# Fitting a nanobody to the tyrosine loop of GlpE

A tyrosine sits beside a proline on a surface loop of our target, the thiosulfate sulfurtransferase GlpE from Actinomycetes. A helix and several arginines lie nearby.

Target sequence: MSYAGDITPQAAWELLQSNPDAVLVDVRTHAEWQYVGVPDTSGIDRPTHLIEWVSYPDGARNTDFVDELKAAGVDGDRPVVFLCRSGQRSIGAAEAATAAGIGPSYNVLDGFEGATDADGHRGAVGWRAVGLPWRQS

Starting nanobody: EVQLVESGGGLVQAGGSLRLSCAASGFLSSNYNIGWYRQAPGKQRVVVASIIGESFTWYPDSVKGRFTISRDNAKNTVYLQMNSLKPEDTAVYYCAKASDAFGPFTHWGQGTQVTVSS

Computed backbone of the complex, before any changes:
Amino acid sequence: MSYAGDITPQAAWELLQSNPDAVLVDVRTHAEWQYVGVPDTSGIDRPTHLIEWVSYPDGARNTDFVDELKAAGVDGDRPVVFLCRSGQRSIGAAEAATAAGIGPSYNVLDGFEGATDADGHRGAVGWRAVGLPWRQS
Amino acid sequence: EVQLVESGGGLVQAGGSLRLSCAASGFLSSNYNIGWYRQAPGKQRVVVASIIGESFTWYPDSVKGRFTISRDNAKNTVYLQMNSLKPEDTAVYYCAKASDAFGPFTHWGQGTQVTVSS
Repeated sequence: MSYAGDITPQAAWELLQSNPDAVLVDVRTHAEWQYVGVPDTSGIDRPTHLIEWVSYPDGARNTDFVDELKAAGVDGDRPVVFLCRSGQRSIGAAEAATAAGIGPSYNVLDGFEGATDADGHRGAVGWRAVGLPWRQS
Repeated sequence: EVQLVESGGGLVQAGGSLRLSCAASGFLSSNYNIGWYRQAPGKQRVVVASIIGESFTWYPDSVKGRFTISRDNAKNTVYLQMNSLKPEDTAVYYCAKASDAFGPFTHWGQGTQVTVSS
């Protein structure tokens, strides 16, 4: 297994609540943080780290990703929960963290907004859909 | 399927201005990221502007302050205003559409040539 596994948004929240070493890393682009919103872990006294997996808007891979994790203090043997838009980019992030010795590293299923449904809408699944805290600027 | 058609390219002297247009042949939601890329001879395509909605814009430093992307939703058209053009702006310019606001760019026009003479 190239990372610790997939977990639901609810399981990710429970992990963050129950383990003071656990951290959340949002690997979406800065445009998504500004335009869509971000998860809000302030109610449980945990920072949400905001570190792009790919660059906006061209999608080029952030080759400094692991260095940026470490610079933010996301290093060593601690649970790390990676979140993206719909649960795809954060697999790559969790794999990269695991390869660098950071973890256990998890991917959040369905991400922040979820995948599009049959009508082309997001919001049926994911962090926001299940009612976890988030904020918008 | 959305088709993108660029126009407005041509020959212009350094210091001049040019406005490119990208007409879409189908529904172009304001939630989609629309971008302008350019490809100089022998180089890879690079993004030079993008827009979501009417005002959420992005530019690389190499063109910031000189290039402006805008959209006219009534005309289903996106524009690139290029001012203070330099010879290094010479390239084929492509309009591109992402599959949504933050997905990858998946639809491309055929390109329009911009040539900036010194």

Residues are numbered sequentially along each chain, without an antibody numbering scheme. Each mutant is made from, and compared with, the working design, meaning the best so far. All structures and effects are computed, with no experimental confirmation.

## Around the target's Y56 and Y35

Does the binder swap N33D raise, lower or preserve binding?

Prediction: It lowers it sharply. In CDR1, N33 hydrogen-bonds to target Y56, the loop tyrosine, and the mutant has no reliable pose. Aspartate keeps the shape but adds a charge and loses a hydrogen-bond donor, either of which may be costly here.

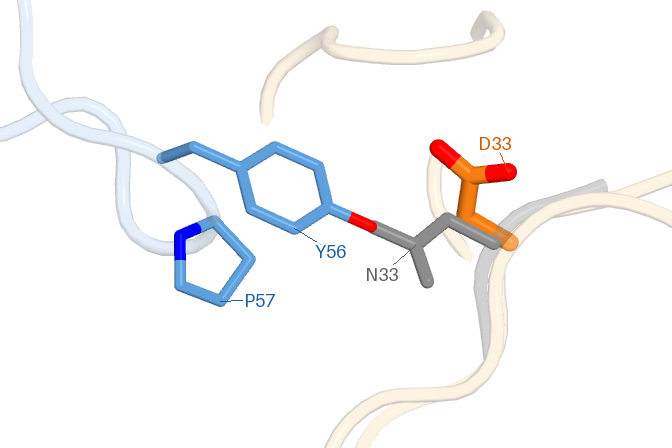
N33D laid onto the earlier pose near target Y56 and P57, with the old side chain gray, the new one orange and target residues blue. In every panel, a dashed line is a polar contact in that particular model; the discussion ignores those that don't recur across predictions.

Where does S50Y stand relative to the working design?

Prediction: Behind it. The small S50 of CDR2 rests against target P57, and with tyrosine the binder's placement becomes uncertain. There is probably too little room for a ring.

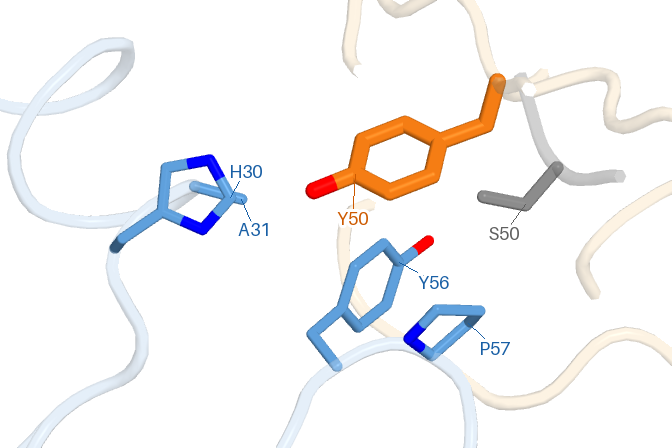
S50Y with target H30, A31, Y56 and P57.

Does I52F improve binding, or is it a liability?

Prediction: It improves binding. Both side chains at this CDR2 position lie against Y35 on the target helix, while binder F56 loses touch with target Q34. The contacts alone do not explain the gain, though a flat ring may suit the tyrosine better than a branched chain. I52F is carried forward.

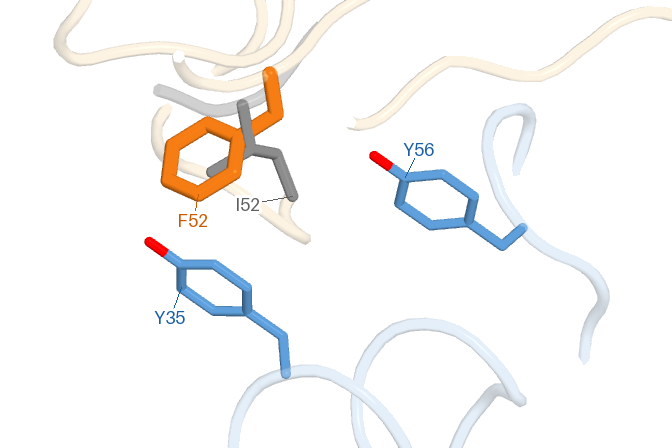
I52F with target Y35 and Y56.

## The CDR loops across the helix and proline

Does D100E+F105W raise, lower or preserve binding?

Prediction: It lowers it greatly. In CDR3, D100 forms salt bridges with target R85 and R122, and F105 leans on target P57. Both swaps keep their chemical class but add size, and no dependable pose remains. Either could be the misfit.

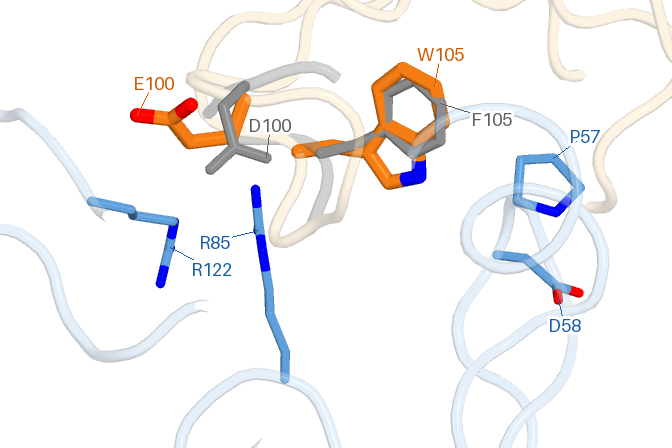
D100E+F105W laid onto the earlier pose, with target P57, D58, R85 and R122.

Where does F56I+F105R stand against the working design?

Prediction: Far behind. Binder F56, in CDR2, covers target A31 and Y56, while binder F105 meets target P57. The mutant cannot be placed with confidence, perhaps because it gives up two rings and offers a charge to a nonpolar proline.

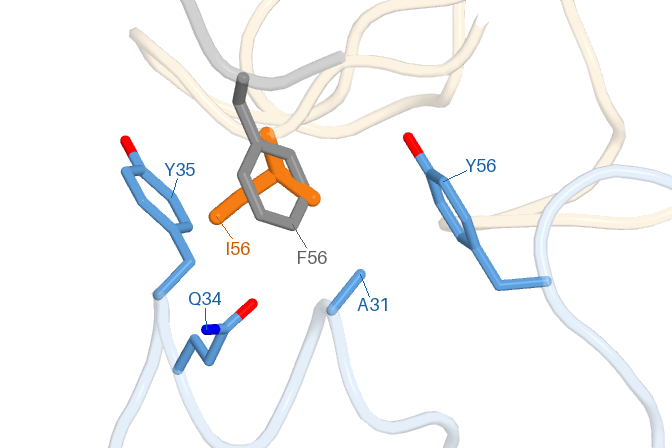
F56I with target A31, Q34, Y35 and Y56.

Is S30G+F56Y an improvement or a liability?

Prediction: A serious liability. Binder S30 has no lasting contact, whereas F56 lies on target A31 and Y56. The pose becomes uncertain. An added hydroxyl may be awkward to bury, but glycine could also loosen CDR1.

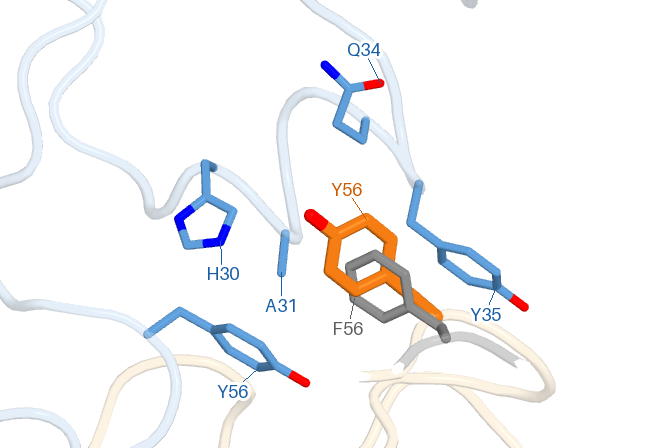
F56Y with target H30, A31, Q34, Y35 and Y56.

Does N33L+F102N raise, lower or preserve binding?

Prediction: It lowers it steeply. F102 in CDR3 spans target A31, E32, Y35, V36 and Y56, a surface that a small polar asparagine is unlikely to cover. Leucine also cannot reproduce the side-chain hydrogen bonding of binder N33, which engages target Y56. No convincing pose emerges.

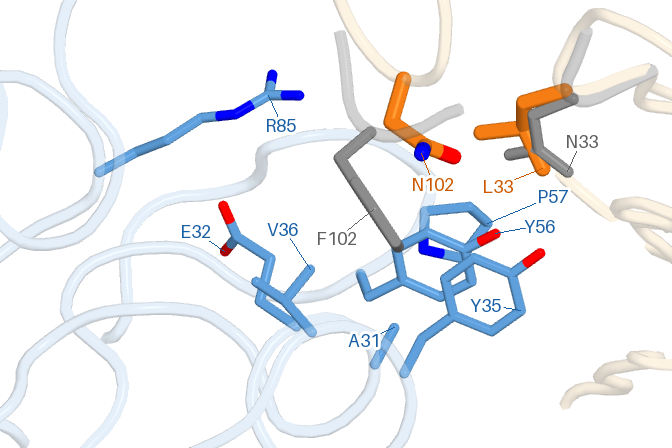
N33L+F102N laid onto the earlier pose, with target residues including E32, Y35 and Y56.

Where does F56L+F102K stand relative to the working design?

Prediction: Far behind. Both binder rings touch target A31 and Y56, and without them the placement is unreliable. Leucine is nonpolar but smaller, and lysine brings positive charge to an arginine-rich site, so both may contribute.

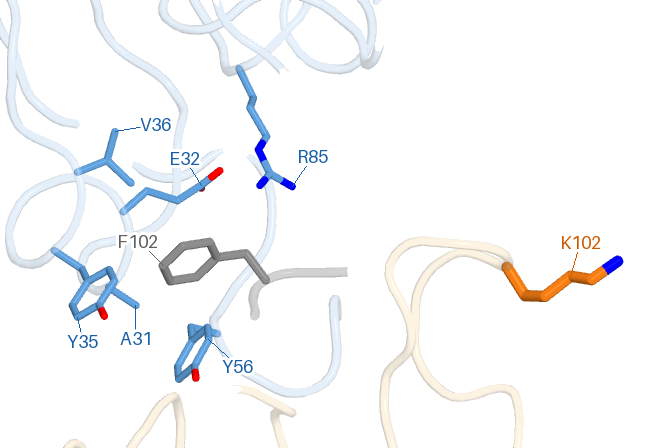
F102K laid onto the earlier pose, with target residues including Y35, Y56 and R85.

Does N33V+F102K help binding or hurt it?

Prediction: It hurts badly. Valine replaces the amide that bonds to target Y56, lysine replaces the ring against the helix, and the binder finds no settled position. Every mutant lacking a ring at binder position 102 has fared poorly, although none changes it alone.

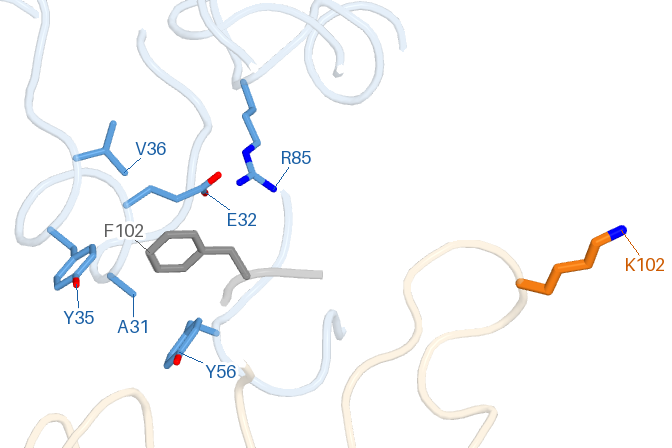
F102K laid onto the earlier pose, with target A31, E32, Y35, V36, Y56 and R85.

Does N33W raise, lower or preserve binding?

Prediction: It lowers it markedly. A compact hydrogen-bonding partner of target Y56 becomes a bulky indole, and no trustworthy pose results. Crowding against the target loop is a plausible cause.

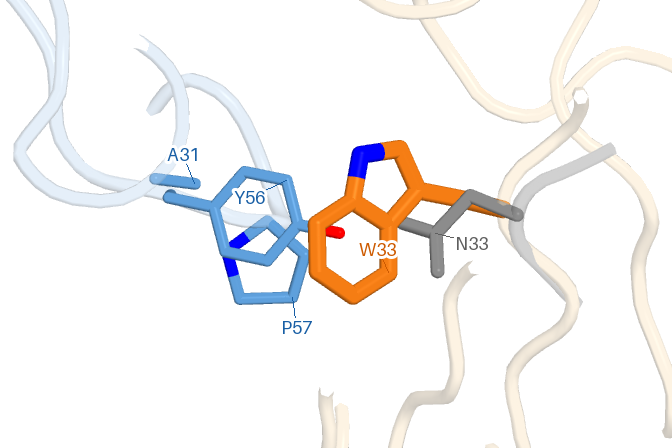
N33W laid onto the earlier pose, with target A31, Y56 and P57.

## From the arginines to the helix

Where does L28I+A101D stand against the working design?

Prediction: Ahead of it. Binder A101 only grazes target Y56. D101 instead hydrogen-bonds to the backbone of target R85, S86, Q88 and R89 and to the S86 side chain, and forms a salt bridge with R89. Backbone amides beside an arginine make a natural cradle for a carboxylate, which may explain the gain. However, I28 in CDR1 also reaches target G120, where L28 had no steady partner.

The pose shifts too. Binder N31 gains hydrogen bonds to target R85, G120 and R122, while binder N33 loses its bond to target Y56 and binder D100 its salt bridge to R85. Both swaps are kept.

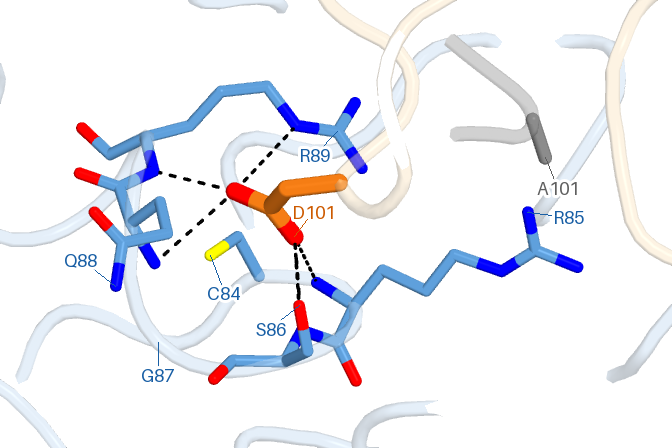
A101D with target C84 through R89, the old binder laid onto the new pose.

Does F52I+S55G improve binding, or is it a liability?

Prediction: It is a major liability. Binder F52 now touches target A31, E32, Y35, V36, Y56 and R85, while binder S55 has no regular partner. The mutant's pose is uncertain. Losing the ring is the likelier cause, consistent with I52F earlier, though glycine may add to it.

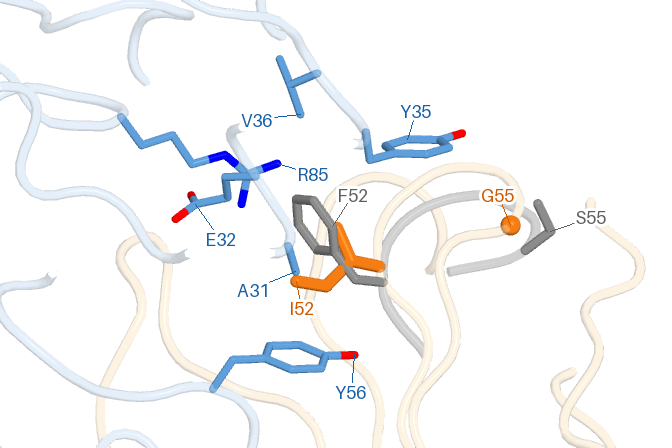
F52I+S55G with target A31, E32, Y35, V36, Y56 and R85.

Does F56V+F102Y raise, lower or preserve binding?

Prediction: It lowers it substantially. Binder Y102 keeps the contacts of F102 with target T29, E32, Y56 and R89. Binder V56 still meets target A31 and Q34 and gains Y35, but loses H30 and trades packing against Y56 for a backbone hydrogen bond. Contacts with target S86, A115 and T116 are lost elsewhere. Reduced aromatic surface may matter, but neither swap is isolated.

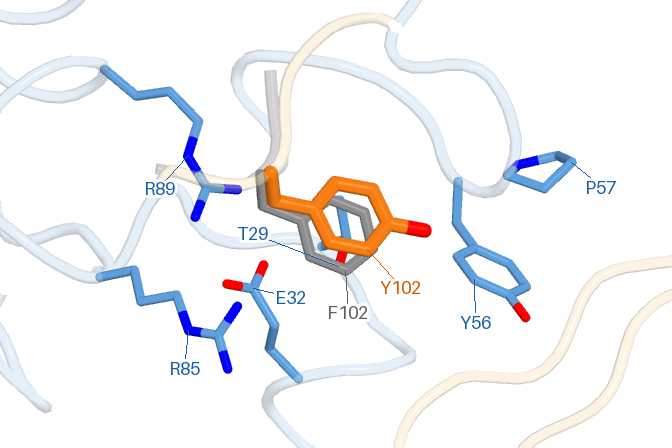
F102Y with target T29, E32, Y56, P57, R85 and R89.

## Along the target's Y56–P57 loop

Where does S50N+F52Y stand relative to the working design?

Prediction: Far behind. Binder S50 now hydrogen-bonds to target Y56, whereas N50 only rests on P57. Binder Y52 gains a hydrogen bond to target R85 but loses the contacts of F52 with A31 and Y56. Contacts with target A115 and T116 also go. The new bond apparently cannot repay the looser hold on the loop tyrosine.

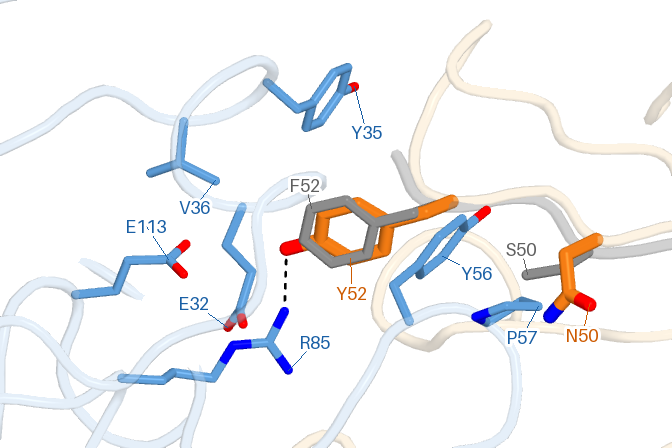
S50N+F52Y with target residues including Y35, Y56, P57 and R85.

Is S30G+N33V an improvement or a liability?

Prediction: An improvement. Binder N33, by now bonded to the backbone of target P57, gives way to a valine nestled against target Y56. Where binder S30 had no steady contact, the G30 backbone hydrogen-bonds to target R85 and R122. Binder D100 regains its salt bridge to R85, although binder I28 and N31 let go of target G120, and N31 of R122.

Both swaps appeared in losing mutants, so their value probably depends on the accompanying swaps or the shifted pose. Both are carried forward.

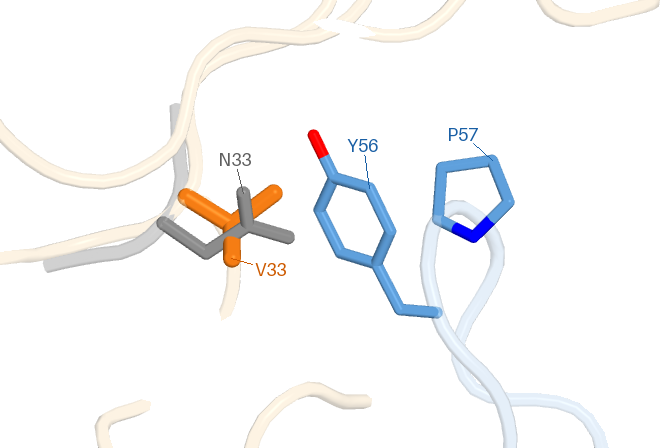
N33V with target Y56 and P57.

Does S50R+G53S raise, lower or preserve binding?

Prediction: It lowers it drastically. Binder S50 fits against target Y56 and P57 and bonds to the tyrosine, while binder G53 just brushes target Y35. No reliable pose survives. Arginine may overfill the space, in line with the other larger residues tried at position 50, but losing glycine could also strain CDR2.

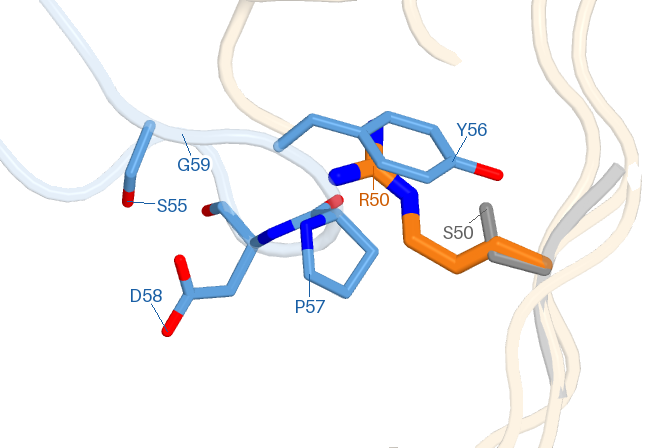
S50R laid onto the earlier pose, with target S55 through G59.

## The whole interface

The best design carries L28I+S30G+N33V+I52F+A101D and is predicted to bind far better than the start, with a confidently modelled interface.

Final sequence: EVQLVESGGGLVQAGGSLRLSCAASGFISGNYVIGWYRQAPGKQRVVVASIFGESFTWYPDSVKGRFTISRDNAKNTVYLQMNSLKPEDTAVYYCAKASDDFGPFTHWGQGTQVTVSS

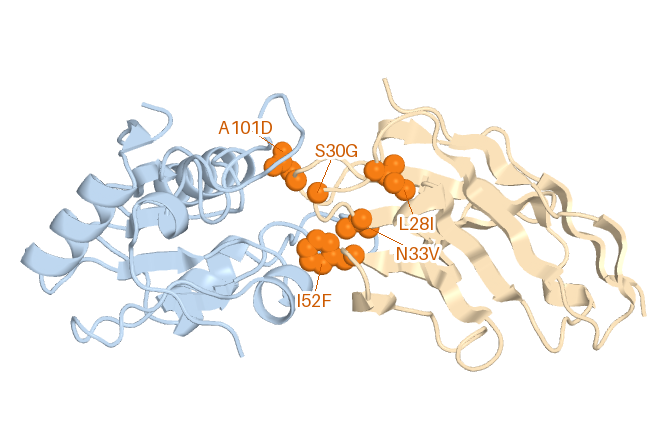
The final complex, with the target pale blue, the binder pale orange and side chains that differ from the start as orange spheres.

The predictions favor a largely nonpolar surround for target Y56, P57 and the neighboring helix. Binder F52, F56, W58 and F102 supply the rings, V33 and V47 add compact packing, S50 hydrogen-bonds to the tyrosine, and F105 rests on target D58. Toward the arginines they favor aspartates: binder D100 for target R85 and R122, and D101 for R89, supported by backbone hydrogen bonds from binder G30 and N31.

They disfavor bulk at binder position 50 and aspartate or tryptophan at 33. On the weaker evidence of paired swaps, they also favor keeping D100 and F105 at their present size, and keeping plain phenylalanine at 52, 56 and 102 over tyrosine or a nonaromatic side chain.